A methionine on one helix of this HPt domain-containing protein presents a flexible, oily side chain to the binder, with a phenylalanine from another helix on the same face. The binder is a helical minibinder of 63 residues. All structures and binding effects here are computed rather than measured, so they may be mistaken.

Target: MIALAERERLFEQRVQKTRARFVANLPERLEAIREAARSSEATDGRETQLRKVHRLLHDMAGSAAMLELAEIETSVRRALEIAEEADVRNSPFNREELFLIEAALFDIQATADRTHTKNRTDTA

Starting binder: MKRFSREDYEKFAEAFKSIVKLFRAAESDEEKLKKALEKFEEFAESFNDEDAEEMLEIVKILV

The two are predicted to dock like this:
Amino acid sequence: MIALAERERLFEQRVQKTRARFVANLPERLEAIREAARSSEATDGRETQLRKVHRLLHDMAGSAAMLELAEIETSVRRALEIAEEADVRNSPFNREELFLIEAALFDIQATADRTHTKNRTDTA
Amino acid sequence: MKRFSREDYEKFAEAFKSIVKLFRAAESDEEKLKKALEKFEEFAESFNDEDAEEMLEIVKILV
């Protein structure tokens, strides 16, 4: 059994590493949502664009919640509300909804950049 | 296909924090920690989610 202090250090290191990985993966996850929002094709024929956007945002919000990234979670839930309303109506995103989704997705990335400024504060 | 509510994710986060608190407060109550970990492991696996699995592995560092 590793000493208590060392276990605590490894724990905190792993938590921070996992959070950093989540933030580093955000651009790809947001692009996937963006593509789904603009696509009329389902990936397996059982999932509409609306269901896919809703699912991807829901998963992202859940991940942010589990990782205790509260500000990011809040921004994702704003985007999720837009997707949920469209999903309930079972109608494709109209032009205004696409604009709102794009703005919300941009806000998610901006929030992550603000709260995790790794690229701007490194020793480059 | 399972749908996990906002409440389910909040319960996950609270369960994770509870194990951390038990570890930090434990007076060598290893059995209580192991039981808490077993319940959390079952819960985390039900999410079938990469982040949930990672958080499970992280808490195992403490236990």
């Amino acid at each position: 059994m590793i000493a208590l202090a060392e276990r605590e250090r490894l724990f905190e290191q792993r938590v921070q590493k996992t959070r950093a990985r989540f933030v580093a993966n955000l651009p790809e996850r947001l692009e996937a949502i963006r593509e789904a929002a603009r696509s009329s094709e389902a990936t397996d024929g059982r999932e509409t664009q609306l269901r896919k956007v809703h699912r991807l945002l829901h998963d992202m919000a859940g991940s942010a919640a589990m990782l205790e990234l509260a500000e990011i979670e809040t921004s994702v839930r704003r985007a999720l509300e837009i997707a949920e309303e469209a999903d309930v109506r079972n109608s494709p995103f109209n032009r205004e909804e696409l604009f709102l989704i794009e703005a919300a997705l941009f806000d998610i990335q901006a929030t992550a950049d603000r709260t995790h400024t790794k690229n701007r504060t490194d020793t480059a | 296909m399972k749908r996990f509510s906002r409440e389910d994710y909040e319960k996950f986060a609270e369960a994770f924090k509870s194990i951390v608190k038990l570890f930090r407060a434990a007076e060598s109550d290893e059995e209580k920690l192991k039981k808490a970990l077993e319940k959390f492991e079952e819960f985390a696996e039900s999410f079938n989610d990469e982040d949930a699995e990672e958080m499970l592995e992280i808490v195992k560092i403490l236990v």

Mutations are always in the binder. Each variant is built on and compared with the working design, meaning the best so far.

## Variant 1: E30L

After E30L, the binder is predicted to hold the target far more loosely than the starting design does. Binder E30, in helix 2, only grazes target M1, yet the leucine variant has no reliable pose. So marginal a contact doesn't explain the loss.

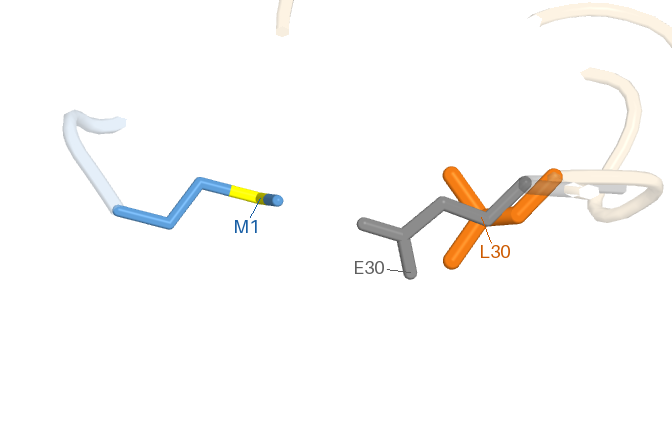
E30L near target M1, overlaid on the earlier pose, with the old side chain gray, the new one orange and target residues blue. These views use one predicted model apiece and draw its polar contacts as dashes; only those that persist from model to model count as bonds in the text.

## Variant 2: E54M

The predicted outcome for E54M is a large loss against the working design. In helix 3, binder E54 forms a salt bridge with target R14 and a hydrogen bond with target T18. Methionine replaces neither, and no convincing complex emerges, so those polar links may matter in this version of the binder.

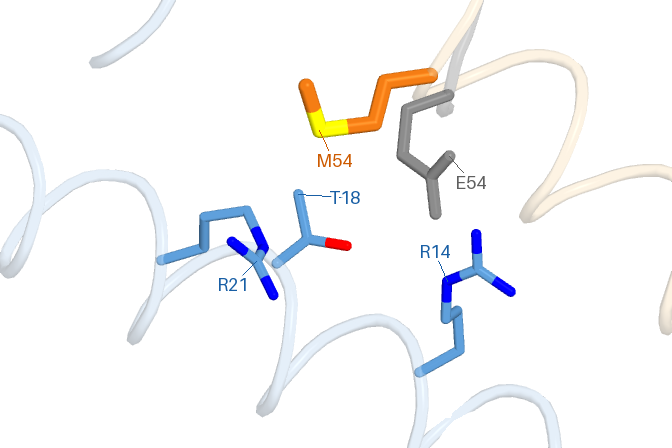
E54M with target R14, T18 and R21.

## Variant 3: R6Q, I61S, L62Y

In this model, R6Q, I61S and L62Y leave the binder much worse at binding. Binder R6, in helix 1, lies against target R77. In helix 3, I61 nestles among target R7, L10, F11 and R14, and L62 also touches that F11. The variant cannot be placed with confidence. Serine plausibly gives up too much packing, but no mutation is isolated.

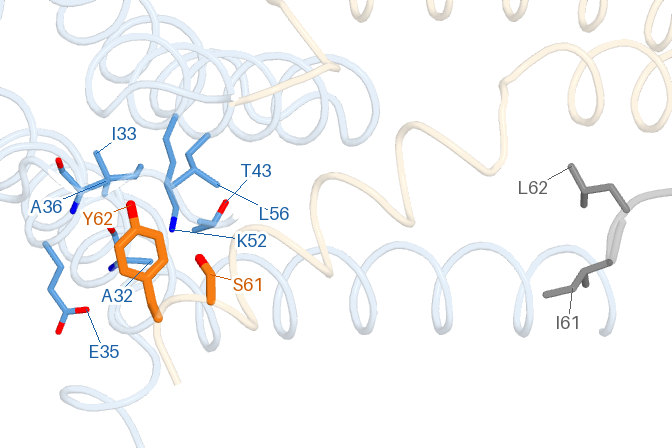
L62Y and I61S, overlaid on the earlier pose, with target residues including I33, K52 and L56.

## Variant 4: R3V, D49E, M55F

With R3V, D49E and M55F, the predicted grip is far looser. Binder loop residues R3 and D49 only skim the target, while M55 in helix 3 rests on target L67. A rigid ring may fit there poorly, though any of the mutations could account for the now uncertain pose.

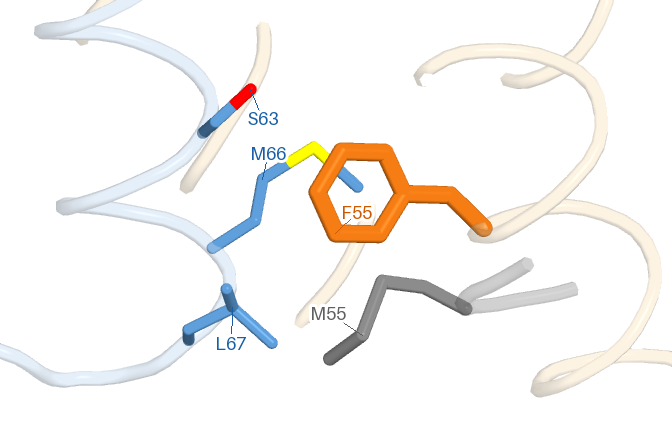
M55F with target S63, M66 and L67.

## Variant 5: F4K, R6P, I19S

For F4K, R6P and I19S, the computed result is a loss. Binder F4, in the opening loop, has a backbone hydrogen bond to target H58, which passes to P6 in the variant. Position 19 makes no lasting contact either way. Binder Y9 comes off target G62 and M66, perhaps because proline reshapes the start of helix 1.

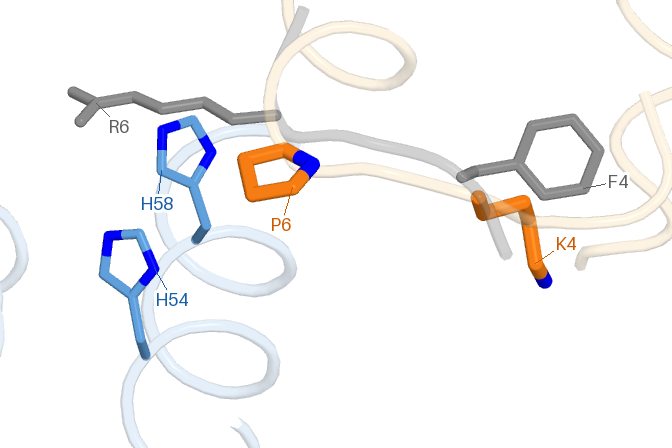
R6P and F4K with target H54 and H58, the old binder overlaid on the new pose.

## Variant 6: M1S, F16W, I61L

M1S, F16W and I61L appear to make modelled binding much worse. Binder M1 has no stable partner, but F16 in helix 1 and I61 both press on target F11. Reshaping both may spoil the fit around that ring, although no dependable pose is available to check.

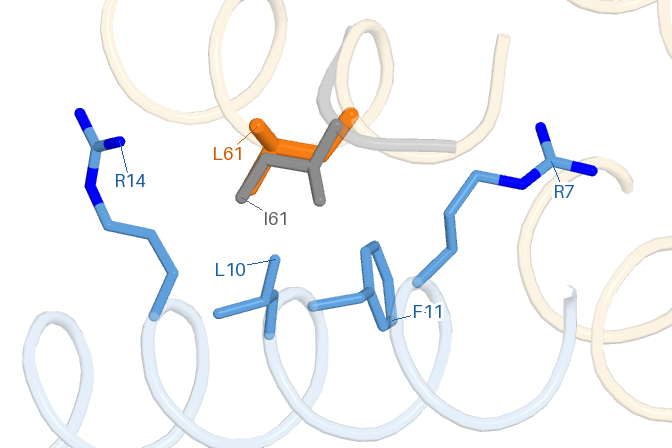
I61L with target R7, L10, F11 and R14.

## Variant 7: A13E, F23T, D49I

After A13E, F23T and D49I, the binder is expected to hold on far more loosely, and its placement is unclear. In helix 1, A13E puts an acid near target E68, while F23T removes a ring lying against target L4 and R7. Either could hurt, as could the loop mutation.

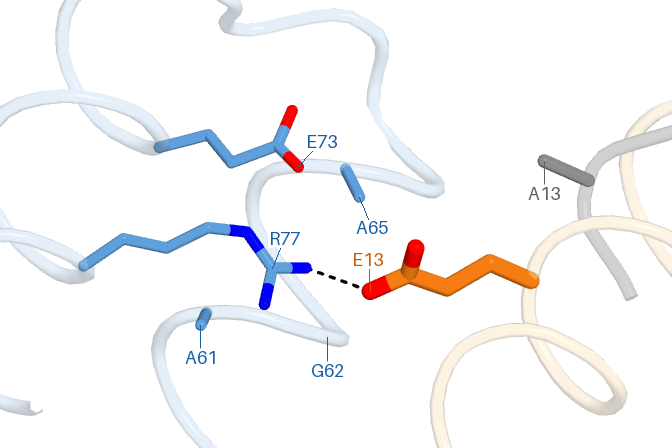
A13E with target residues including A65, E73 and R77.

## Variant 8: D49E

D49E alone comes out as a large predicted loss, with no trustworthy pose. Binder D49 merely brushes target M66 and the charge is unchanged, so contacts offer little explanation. The shorter aspartate may support the loop leading into helix 3.

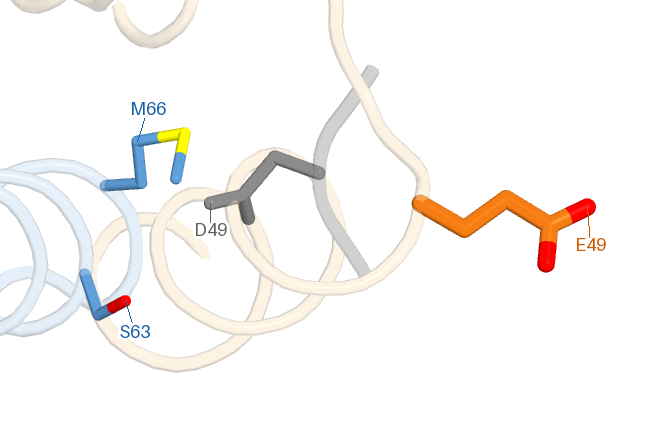
D49E, overlaid on the earlier pose, with target S63 and M66.

## Variant 9: R6F, F16T, F23R

In the model, R6F, F16T and F23R leave binding about where it was. Binder F6 sheds the like-charge pairing with target R77 and lies against target H58, A61 and R77. However, binder T16 loses touch with target F11, and R23 brings positive charge near target R7. These effects may cancel. The starting sequence remains the working design.

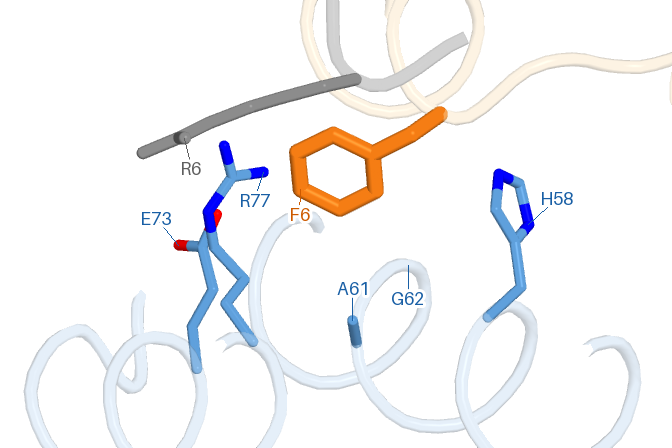
R6F with target residues including H58, A61 and R77.

## Variant 10: F16L

With F16L, the predicted hold is far weaker than the working design's. The aromatic contact with target F11 is removed and the pose becomes unreliable. Since threonine is tolerated here alongside the other mutations of variant 9, the need for a ring seems to depend on context.

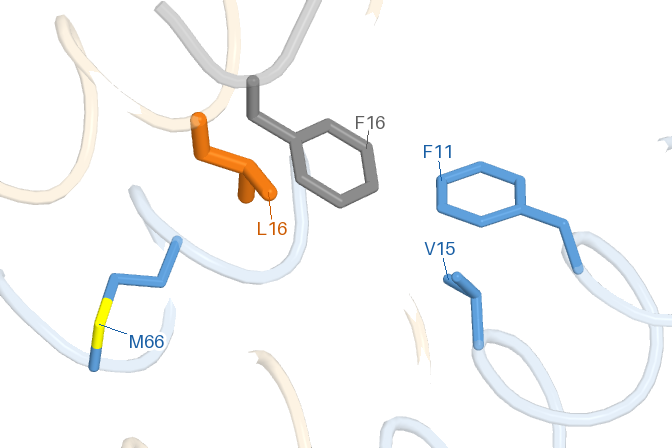
F16L with target F11, V15 and M66.

## Variant 11: L62Y

The computed outcome for L62Y is a large loss. Binder L62 sits against target F11 and hydrogen-bonds through its backbone to target R7, whereas the variant finds no clear placement. Tyrosine may be too bulky or polar here, which also fits variant 3.

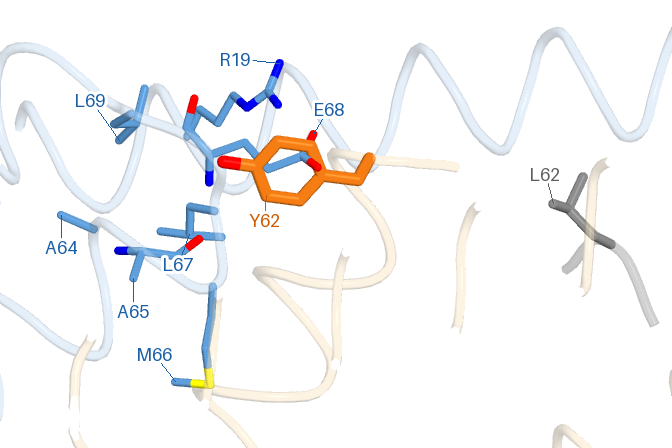
L62Y, overlaid on the earlier pose, with target residues including R19, M66 and L67.

## Variant 12: D51M

In this model, D51M makes the binder much better at binding. Binder D51, in helix 3, hydrogen-bonds to target S63. Methionine trades that bond for packing across target T18, S63, M66 and L67, a largely nonpolar patch that probably suits a flexible hydrophobic chain better than a charge. Binder F47 also settles onto target M66, while E54 loses its hydrogen bond to target T18. This becomes the working design.

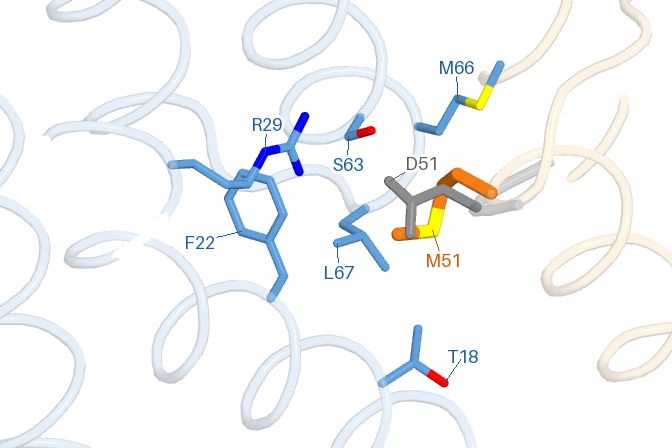
D51M with target residues including T18, S63, M66 and L67.

## Variant 13: F4G, F23R, E54R

After F4G, F23R and E54R, the binder is predicted to hold on more tightly than the working design does. Binder G4 keeps the backbone bond to target H58. R23 still touches target L4 but sits near target R7, and R54 turns a salt bridge, by now with target R21, into a like-charge pairing. Binder L62 gains contact with target E8 and loses its bond to target R7. These contacts don't readily explain the gain. All three mutations carry forward.

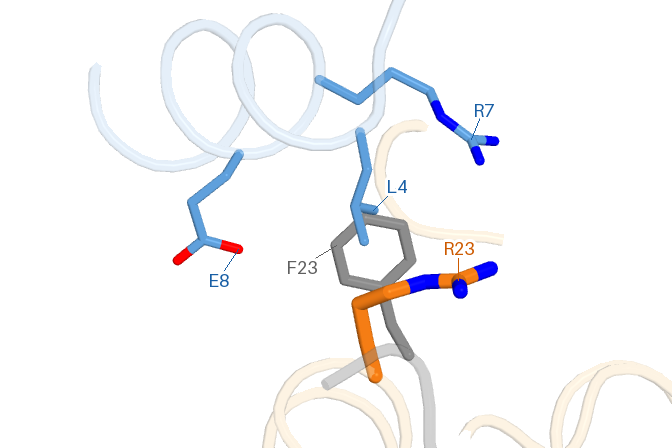
F23R with target L4, R7 and E8.

## Variant 14: K2N, A13K, R54E

For K2N, A13K and R54E, the predicted result is a wash. Binder position 2 stays unengaged, K13 reaches target A65, and E54 pairs with target R14 again, while binder E10 ends up near the like-charged target E73. The salt bridge seems to offer no decisive advantage in this background, and the mutations are not kept.

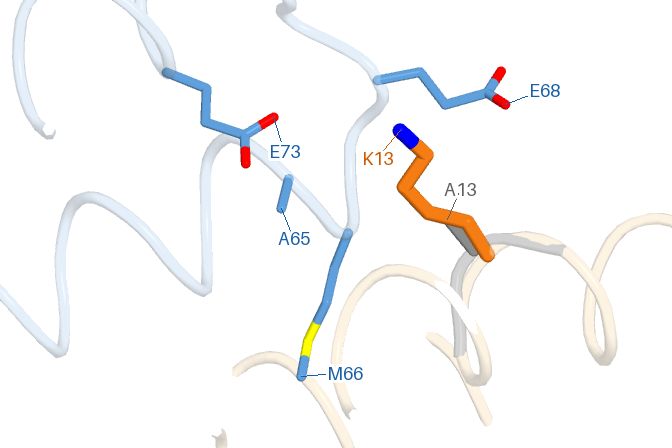
A13K with target A65, M66, E68 and E73.

## Variant 15: F47M

F47M appears to leave modelled binding much worse. Binder F47, in helix 2, leans on target M66, whereas methionine makes no persistent contact. The broad, rigid ring probably helps enclose that target side chain.

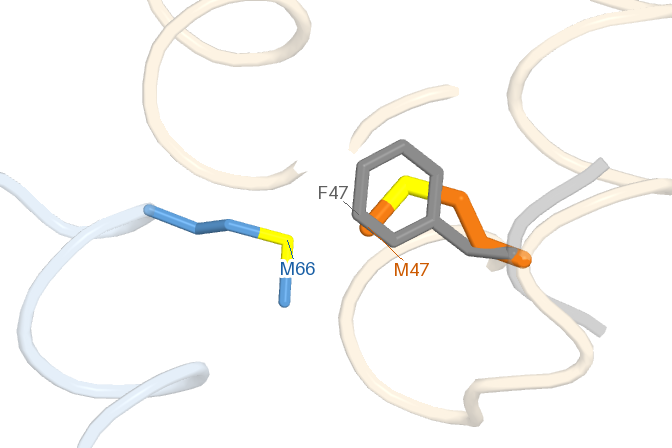
F47M with target M66.

## Variant 16: R6N, Y9E, F12Y

With R6N, Y9E and F12Y, the expected hold is far looser, and the pose is unresolved. In helix 1 of the working design, R6 touches target R77, Y9 covers target H58, G62, A65 and M66, and F12 also meets that M66. Adding charge and polarity around the methionine is a likely cause, though the individual effects can't be separated.

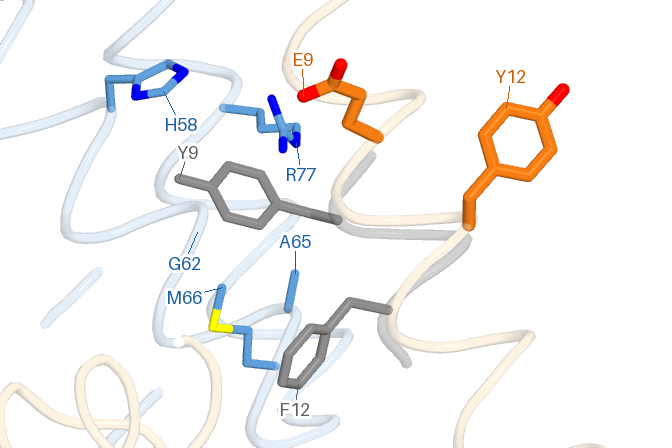
Y9E and F12Y, overlaid on the earlier pose, with target H58, G62, A65, M66 and R77.

## What the predictions favor

The best design is variant 13, which carries F4G, F23R, D51M and E54R and is predicted to bind far better than the start.

Final binder: MKRGSREDYEKFAEAFKSIVKLRRAAESDEEKLKKALEKFEEFAESFNDEMAERMLEIVKILV

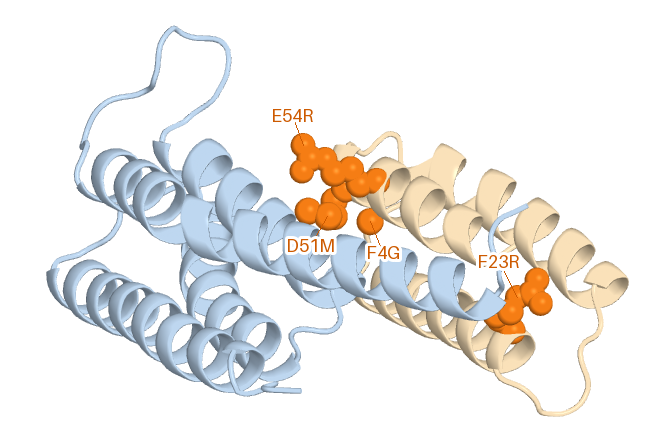
The final complex, with the target pale blue, the binder pale orange and side chains that differ from the start as orange spheres.

The predictions chiefly favor hydrophobic cover around target M66 and L67. That means aromatic rings at binder positions 9, 12 and 47, alanine at 52 and methionines at 51 and 55, with the most direct evidence for M51 and F47. Target F11 anchors another cluster, made of binder F16, V20, I58, I61 and L62, where the existing nonpolar shapes are the safest choice.

At the rim, binder K17 pairs with target E68, and binder R24 with target E8 and E12, although neither is tested by mutation. Binder position 4 bonds through its backbone and can be glycine, and positions 23 and 54 accept arginine in the final combination.

The single mutations to avoid, at least in the backgrounds tried, are F16L, L62Y, F47M and E54M, along with E30L and D49E. Those last two are a warning that a residue with hardly any target contact can still matter greatly to predicted binding.